The target is 3-oxoacyl-[acyl-carrier-protein] reductase, an enzyme of fatty acid synthesis, from a flowering plant of the Pentapetalae. The site spans strands, neighboring helices and loops, and it mixes hydrophobic side chains with acidic ones and exposed backbone.

Target sequence, which may be only part of the protein: MGENQVLNQLEPWSELKDKVVLLTGASSGIGREVCLDLGKAGCKIIAAARRVDRLEFLCSEINSLSSTGIMLAAPFELDVSSDAATIQKAVKQAWDIFGKIYVLINNAGIRGNVKTCLDLSEDEWDRVFRTNLTGAWLVSKYVCSLMRDPKRGGSVINVSSIADDGY

Starting binder, a nanobody (VHH) of 118 residues: QVQLVETGGGLVQPGGSLKLSCAASGSISSFDRVGWYRQAPGKQRELVATMWGGRAMVSEDSVKGRFTISRDNAKNTVYLQMNSLKPEDTAVYYCNALPWRYGGVNYWGQGTQVTVSS

The two are predicted to dock like this:
Amino acid sequence: MGENQVLNQLEPWSELKDKVVLLTGASSGIGREVCLDLGKAGCKIIAAARRVDRLEFLCSEINSLSSTGIMLAAPFELDVSSDAATIQKAVKQAWDIFGKIYVLINNAGIRGNVKTCLDLSEDEWDRVFRTNLTGAWLVSKYVCSLMRDPKRGGSVINVSSIADDGY
Amino acid sequence: QVQLVETGGGLVQPGGSLKLSCAASGSISSFDRVGWYRQAPGKQRELVATMWGGRAMVSEDSVKGRFTISRDNAKNTVYLQMNSLKPEDTAVYYCNALPWRYGGVNYWGQGTQVTVSS
């Protein structure tokens, strides 16, 4: 009896079983590892990034965890630096894969070239801003709009790297 | 452009079987994912079964063991075999194809009605 309670306390991901998660920036680094962990927990994952070839390999790996043939992961092309109309259409298409999204994980981001502030070009600054801030906001805006339809709530999680690029 | 046409729907008694077919106007071997969705009255369209990466997968336990997706690339056709049908399987069933490459359009058929009632 106590063994079951200890195991339940060590499986925090079990609350997300069967929940649908959209994760941006899923093709490498932290995003890839989070997708693998969510898959092991039985979540359904929409793995989104610009490079679908990497997503296809990741999602195939996650789907191999399904012993019963239930689909756990789907790749989805999403460039969070795209304009608002493009992101809105993409978010609706992503939603339609499973008919819902319960959690959005904003993980897409880029680090500008390693330079002093005097050497950063305006174009490089705009690209970083577009991806890291505006893109995350637009994806969140359109996902939350779909979540707020009177069905159920949801969660948005923003991933940031404060001081380290060692992943 | 690719066109998808579903056939094989109809009225069937509970416990019966139907086989849906989806004929494609272009080669389906070029699509990364093909699948079947359904939409019951008053509900959102939901995934039923998909074939991706050579693997057949279903959406939920409620259709596992009853529904099987397959495809025949030589005939450019995707199938959904539905067995042990229940009244809750009543819906319009749609075929879907998603191309391998970005910027492609999701291709949807017009749908075929499946009605399970006594």

All structures and outcomes here come from computation, and none has been measured. Numbering runs sequentially along each chain rather than by an antibody scheme, and every substitution is in the binder.

The starting design is the first running best. In its CDR2 loop, V58 forms backbone hydrogen bonds with target G69 and M71, the S59 backbone bonds to target K44, and W52 rests against target C59 and P75. In CDR3, Y102 lies against target E77.

## Mutant 1

What happens with D32->L in CDR1 and S59->M in CDR2?

Result: The pair is predicted to weaken binding. It removes an acid that sits unfavorably near target E56, but also alters the residue whose backbone bonds to target K44. The mutant cannot be placed reliably on the target, so the cause stays open.

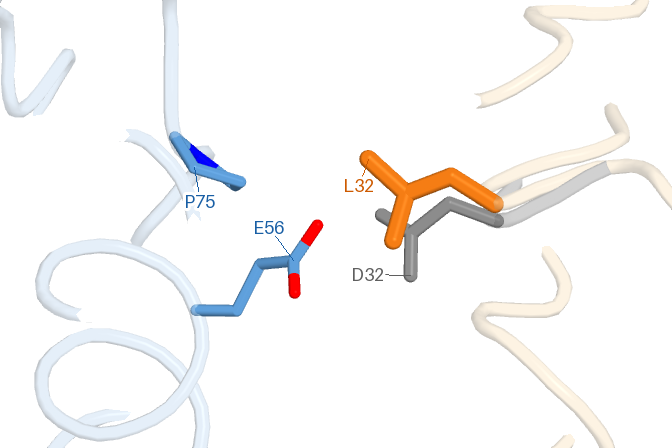
D32->L near target E56 and P75, overlaid on the earlier pose, with the old side chain gray, the new one orange and target residues blue. In every panel, a dashed line is a polar contact in that particular model; the description keeps to bonds found in a majority of the models.

## Mutant 2

How does the design fare with V58->L in CDR2 and W100->F in CDR3?

Result: It scores about level with the running best, and neither substitution is kept. L58 preserves the backbone bonds to target G69 and M71. Where W100 only grazes target E56, F100 lies against target A74, P75 and I97 and pairs with the backbone of target E77. These added contacts bring no clear benefit here.

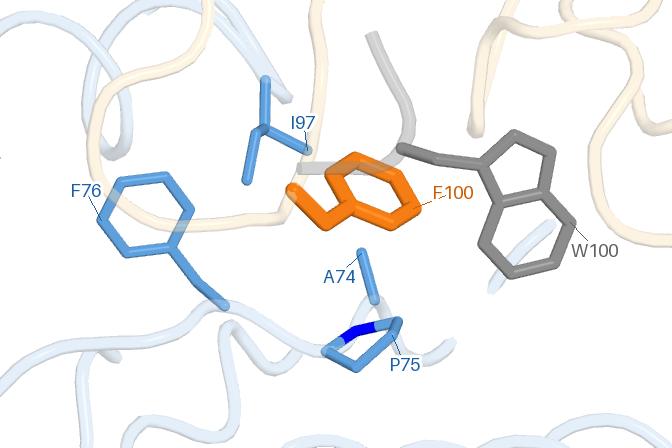
W100->F among target A74, P75, F76 and I97, with the old binder overlaid on the new pose.

## Mutant 3

What do V58->S in CDR2 and N106->D in CDR3 do?

Result: They are expected to reduce affinity. V58 pairs with target G69 and M71, N106 brushes target Q93, and the mutant's own contacts are uncertain. Serine may hold an extended backbone less well than valine, or the new acid may suit this partly acidic site poorly.

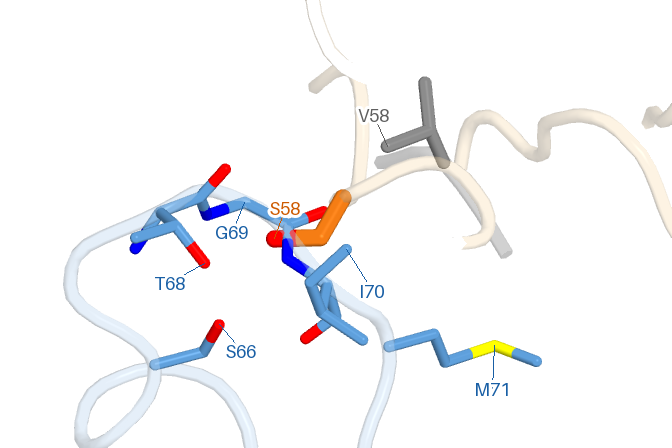
V58->S beside target T68, G69, I70 and M71, overlaid on the earlier pose.

## Mutant 4

What follows from V58->K together with Y102->F in CDR3?

Result: This mutant scores below the running best. It puts a charge on the residue paired with target G69 and M71 and removes the hydroxyl from the ring against target E77. No dependable complex emerges, and either change could be responsible.

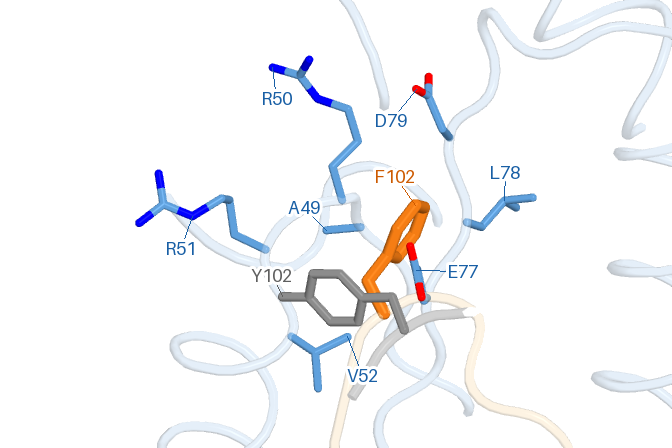
Y102->F near target R50, V52, E77 and D79, overlaid on the earlier pose.

## Mutant 5

How do R55->T in CDR2 and G103->A in CDR3 affect the design?

Result: Binding is predicted to weaken, so the starting design remains the running best. R55 only skims target N63, S64 and S66, and G103 hardly reaches target E77. Such faint contacts do not explain the loss, and the mutant's placement is unresolved.

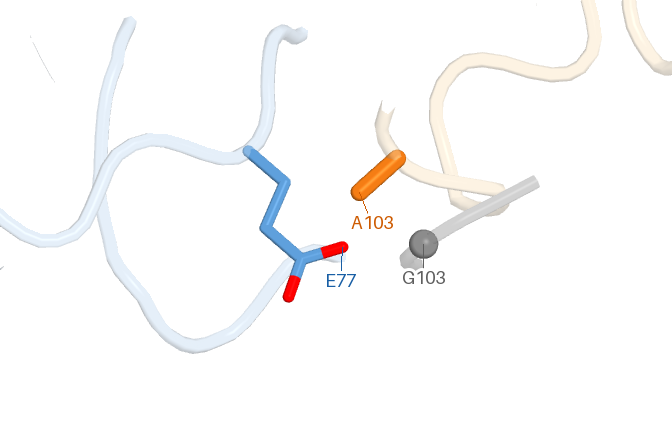
G103->A beside target E77.

## Mutant 6

What comes of combining W52->M in CDR2 with Y102->A and G103->A in CDR3?

Result: The combination is expected to enhance affinity and becomes the running best. M52 keeps the tryptophan's contact with target P75 but gives up target C59. A102 only brushes target E77, where tyrosine lay against it, and position 103 still makes slight contact there. Shedding bulky rings may let the loops settle more comfortably, though no single substitution can take the credit.

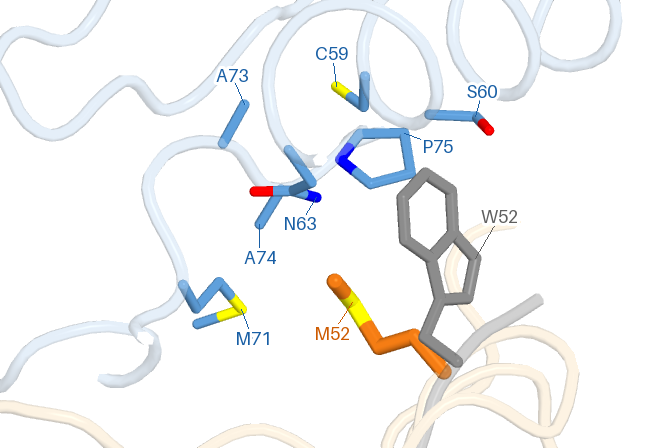
W52->M among target C59, N63, M71 and P75.

## Mutant 7

What is the effect of R55->G, S59->D and A103->W?

Result: The mutant scores far below the running best. R55, which now hydrogen bonds to the backbone of target N63, loses its side chain. An acid replaces the serine by target K44, and a large ring replaces the alanine by target E77. The lost bond or crowding could matter, but there is no trustworthy pose to check.

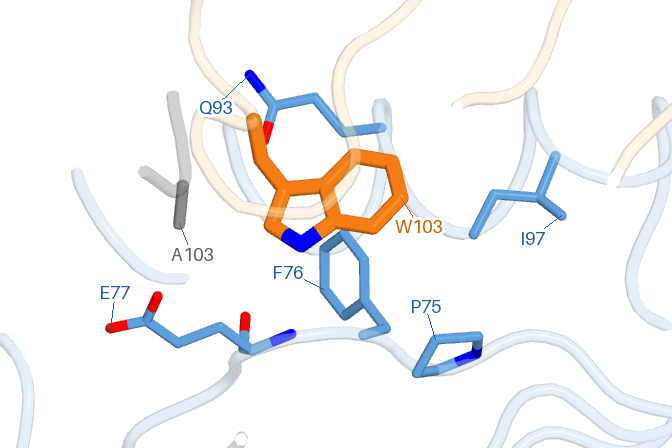
A103->W near target F76, E77, Q93 and I97.

## Mutant 8

What happens when the CDR2 neighbors change together, as V58->D and S59->P?

Result: A large drop in affinity is predicted. The original residues use their backbones to engage target G69, M71 and K44. Aspartate is a poor strand former, and proline restricts the backbone and lacks an amide hydrogen. They plausibly disturb this stretch, although the new arrangement is uncertain.

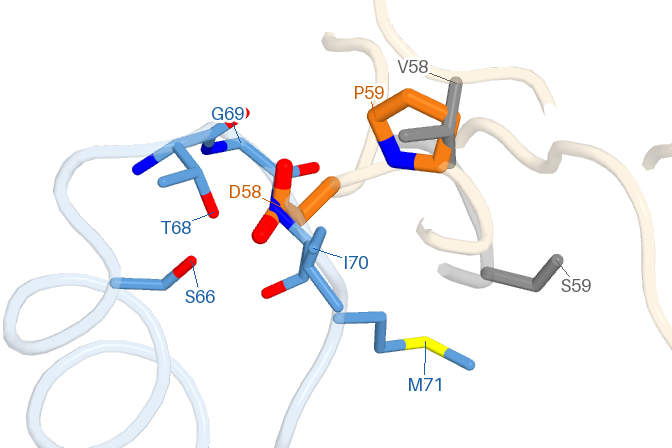
V58->D and S59->P beside target T68, G69, I70 and M71, overlaid on the earlier pose.

## Mutant 9

How do V58->L and W100->F fare now that M52, A102 and A103 are present?

Result: They are predicted to strengthen binding greatly, and both are carried forward. L58 keeps the backbone bonds to target G69 and M71. W100 rests against target E56, whereas F100 also reaches target V52 and P75 and pairs with the backbone of target E77. Hydrogen bonds appear from the binder's A102 backbone to target E77 and from binder N106 to target D96.

The same pair makes no clear difference in mutant 2, so its value depends on the substitutions from mutant 6. Perhaps the slimmer loops let CDR3 lie closer along the target strand.

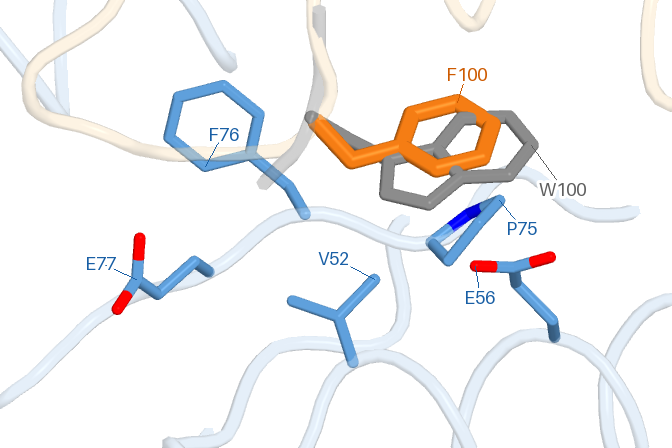
W100->F among target V52, E56, P75, F76 and E77.

## Mutant 10

What do L58->F and F100->S do at those same positions?

Result: Affinity is expected to fall sharply. Serine cannot replace the ring's hydrophobic contact with target V52 and P75, and phenylalanine may be too bulky where the backbone pairs with target G69 and M71. Both are inferences, since the mutant finds no well-defined position.

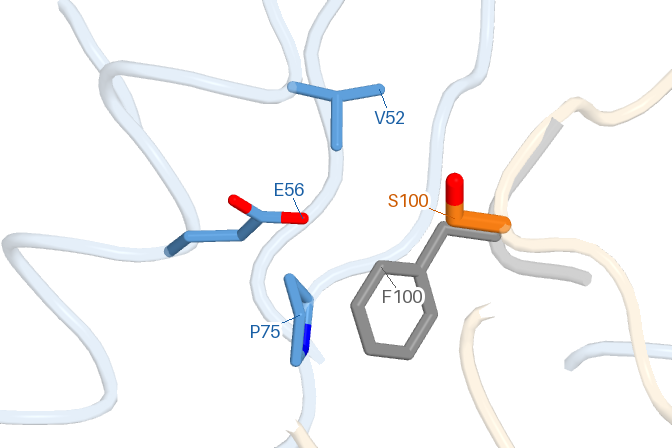
F100->S near target V52, E56 and P75.

## Mutant 11

How does the design respond to F100->Y and R101->E in CDR3?

Result: It scores far below the running best. Y100 keeps target V52 and the backbone bond to target E77 but loses its packing with target E56 and P75. E101 presses against target E77, which arginine only grazed. Binder R33 gains a bond to the backbone of target P75, while binder R55 loses its bond to target N63. Repulsion between acids and a poorly accommodated hydroxyl are both plausible causes.

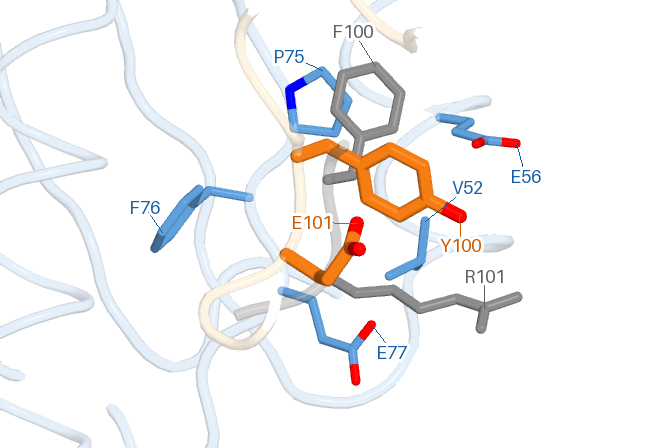
F100->Y and R101->E near target V52, E56, P75 and E77.

## Mutant 12

What follows from R33->M in CDR1 together with L58->F?

Result: Much weaker binding is predicted. M33 settles against target I97, which arginine hardly reached, but the whole binder shifts. F58 meets target F98 and loses the backbone pairing with target G69 and M71. Binder R55 and M57 find new packing, yet the bonds from binder Y37 to target I97 and from binder R55 to target N63 disappear. The loss of CDR2 pairing is a likely contributor.

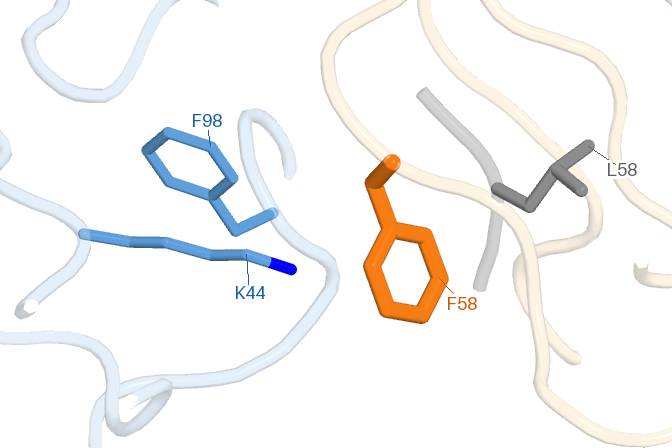
L58->F near target K44 and F98, with the old binder overlaid on the new pose.

## Mutant 13

What follows from R33->M together with P99->S in CDR3?

Result: This mutant scores above the running best and replaces it. M33 lies against target M71 and I97, hydrophobic partners that suit methionine. P99 only brushed target F76, whereas the S99 backbone hydrogen bonds to target Q93. Binder F100 adds target A74 and I97, although binder T50 leaves target M71 and binder M52 leaves target A74 and P75.

Neither substitution is tested alone, but the comparison points to L58->F as the likelier problem in mutant 12.

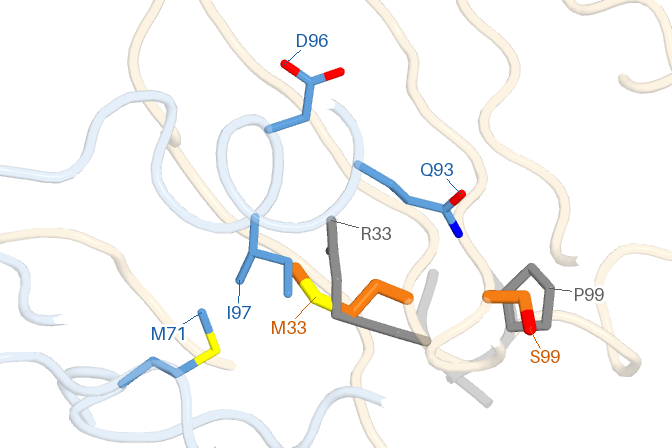
R33->M and P99->S near target M71, Q93, D96 and I97.

## Mutant 14

What is the effect of S59->E, S99->Y and R101->K?

Result: Together they are expected to reduce affinity greatly. In the running best, the backbones of S59 and S99 bond to target K44 and Q93 respectively, and R101 leans on target V52. Larger side chains may not fit where the serines sit, but the mutant's pose is too uncertain to tell.

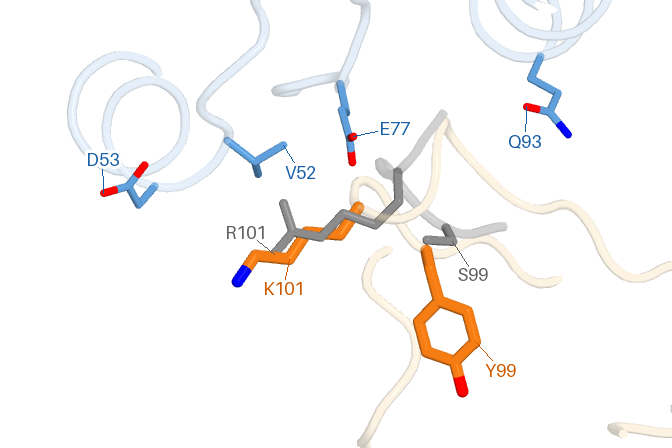
R101->K and S99->Y near target V52, D53, E77 and Q93.

## Mutant 15

How do V105->T and N106->S, late in CDR3, affect the design?

Result: Predicted binding is essentially unchanged, and the running best stays. T105 skims target Q93 just as valine does. S106 loses the packing against target Q93 but keeps the hydrogen bond to target D96, and binder L47 gains contact with target M71. Either small polar side chain appears adequate at position 106.

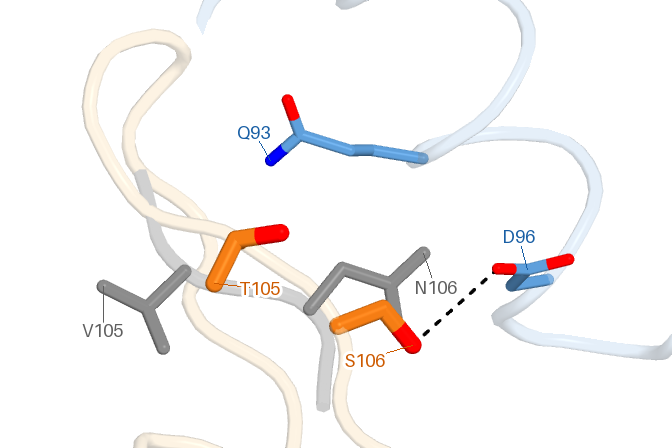
N106->S and V105->T beside target Q93 and D96.

## Mutant 16

What happens with M52->R in CDR2 and V105->L in CDR3?

Result: The mutant scores far below the running best. R52 trades methionine's contact with target M71 for a salt bridge to target E56 and contact with target P75. The L105 backbone gains a hydrogen bond to target Q93. These gains do not explain the outcome, though stripping water from arginine may cost more than the salt bridge returns.

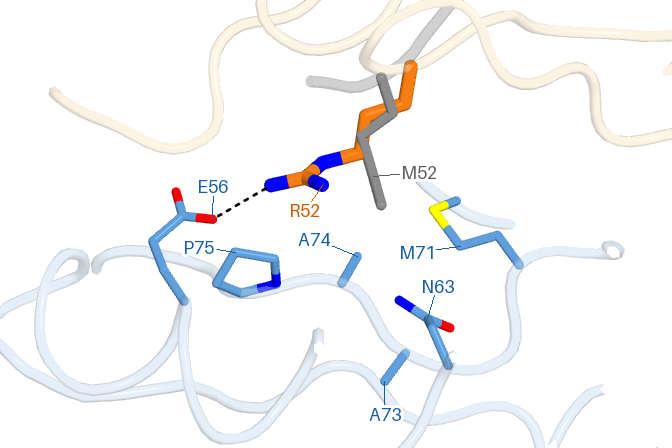
M52->R among target E56, N63, M71 and P75.

## Mutant 17

What happens when M52->R comes with A103->P?

Result: This pair is predicted to weaken binding severely. M52 lies against target M71, A103 has no lasting target contact, and the mutant cannot be positioned with confidence. Another large loss casts suspicion on R52, although proline could also distort CDR3.

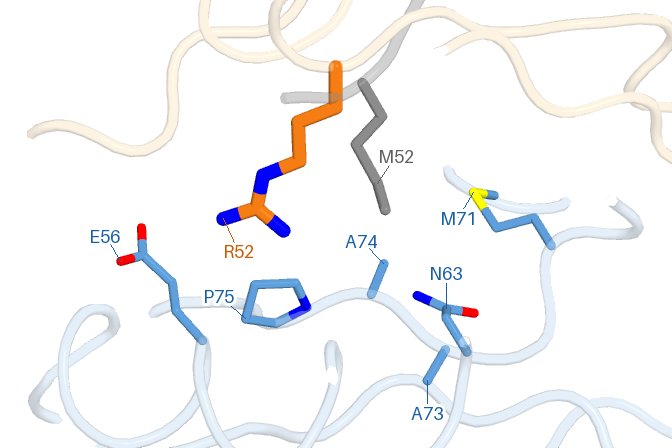
M52->R near target E56, N63, M71 and P75, overlaid on the earlier pose.

## Mutant 18

What do L58->I and F100->G do?

Result: A steep reduction in affinity is expected. I58 keeps the backbone bonds to target G69 and M71 and adds contact with target I70. G100 still pairs with target E77, but the ring's packing against target A74, P75, F76 and I97 is gone. Binder R101 also leaves target V52, and binder N106 loses its bond to target D96. Backbone pairing alone seems insufficient at position 100.

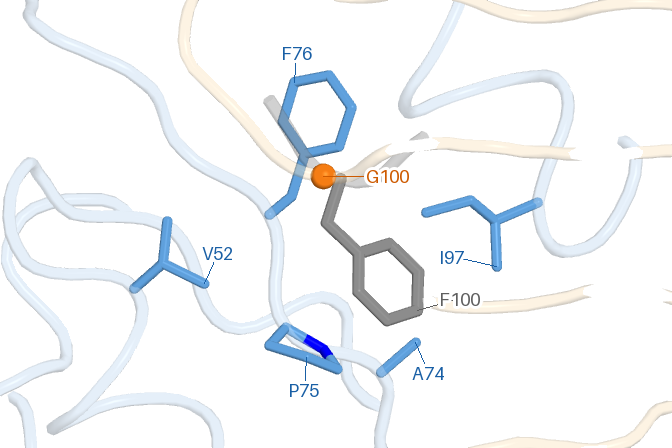
F100->G near target V52, A74, P75, F76 and I97.

## The overall best

Mutant 13 is the best design and scores far above the start. It carries R33->M, W52->M, V58->L, P99->S, W100->F, Y102->A and G103->A.

Its sequence: QVQLVETGGGLVQPGGSLKLSCAASGSISSFDMVGWYRQAPGKQRELVATMMGGRAMLSEDSVKGRFTISRDNAKNTVYLQMNSLKPEDTAVYYCNALSFRAAGVNYWGQGTQVTVSS

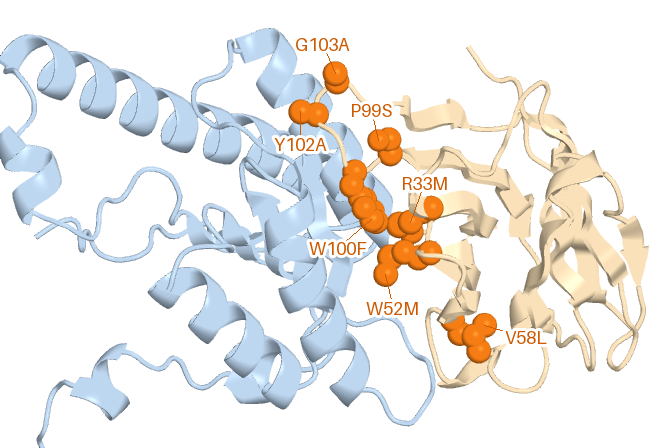
The final complex, with the target pale blue, the binder pale orange and side chains that differ from the start as orange spheres.

## What does this target want from a binder?

The predictions favor backbone pairing supported by hydrophobic packing. Binder position 58 pairs with target G69 and M71, and a medium aliphatic side chain such as leucine suits it. Binder position 100 pairs with target E77 and does best as phenylalanine, covering target A74, P75, F76 and I97. The benefit of L58 with F100 appears in the company of M52, A102 and A103.

Around these anchors, the favored binder has methionines at 33 and 52 against target M71, and serines at 59 and 99, whose backbones bond to target K44 and Q93. Asparagine or serine at 106 bonds to target D96. The binder's framework also takes part, with Y37, L47 and W108 meeting the target helix from D96 to F98.

The predictions disfavor polar, charged or aromatic residues at binder position 58, arginine at 52, replacement of S59, and glycine, serine or tyrosine at 100. An acid at 101, beside target E77, is also suspect. All of these come from mutants with several substitutions, so they are cautions rather than isolated effects. A new contact, even a salt bridge, does not by itself promise stronger predicted binding.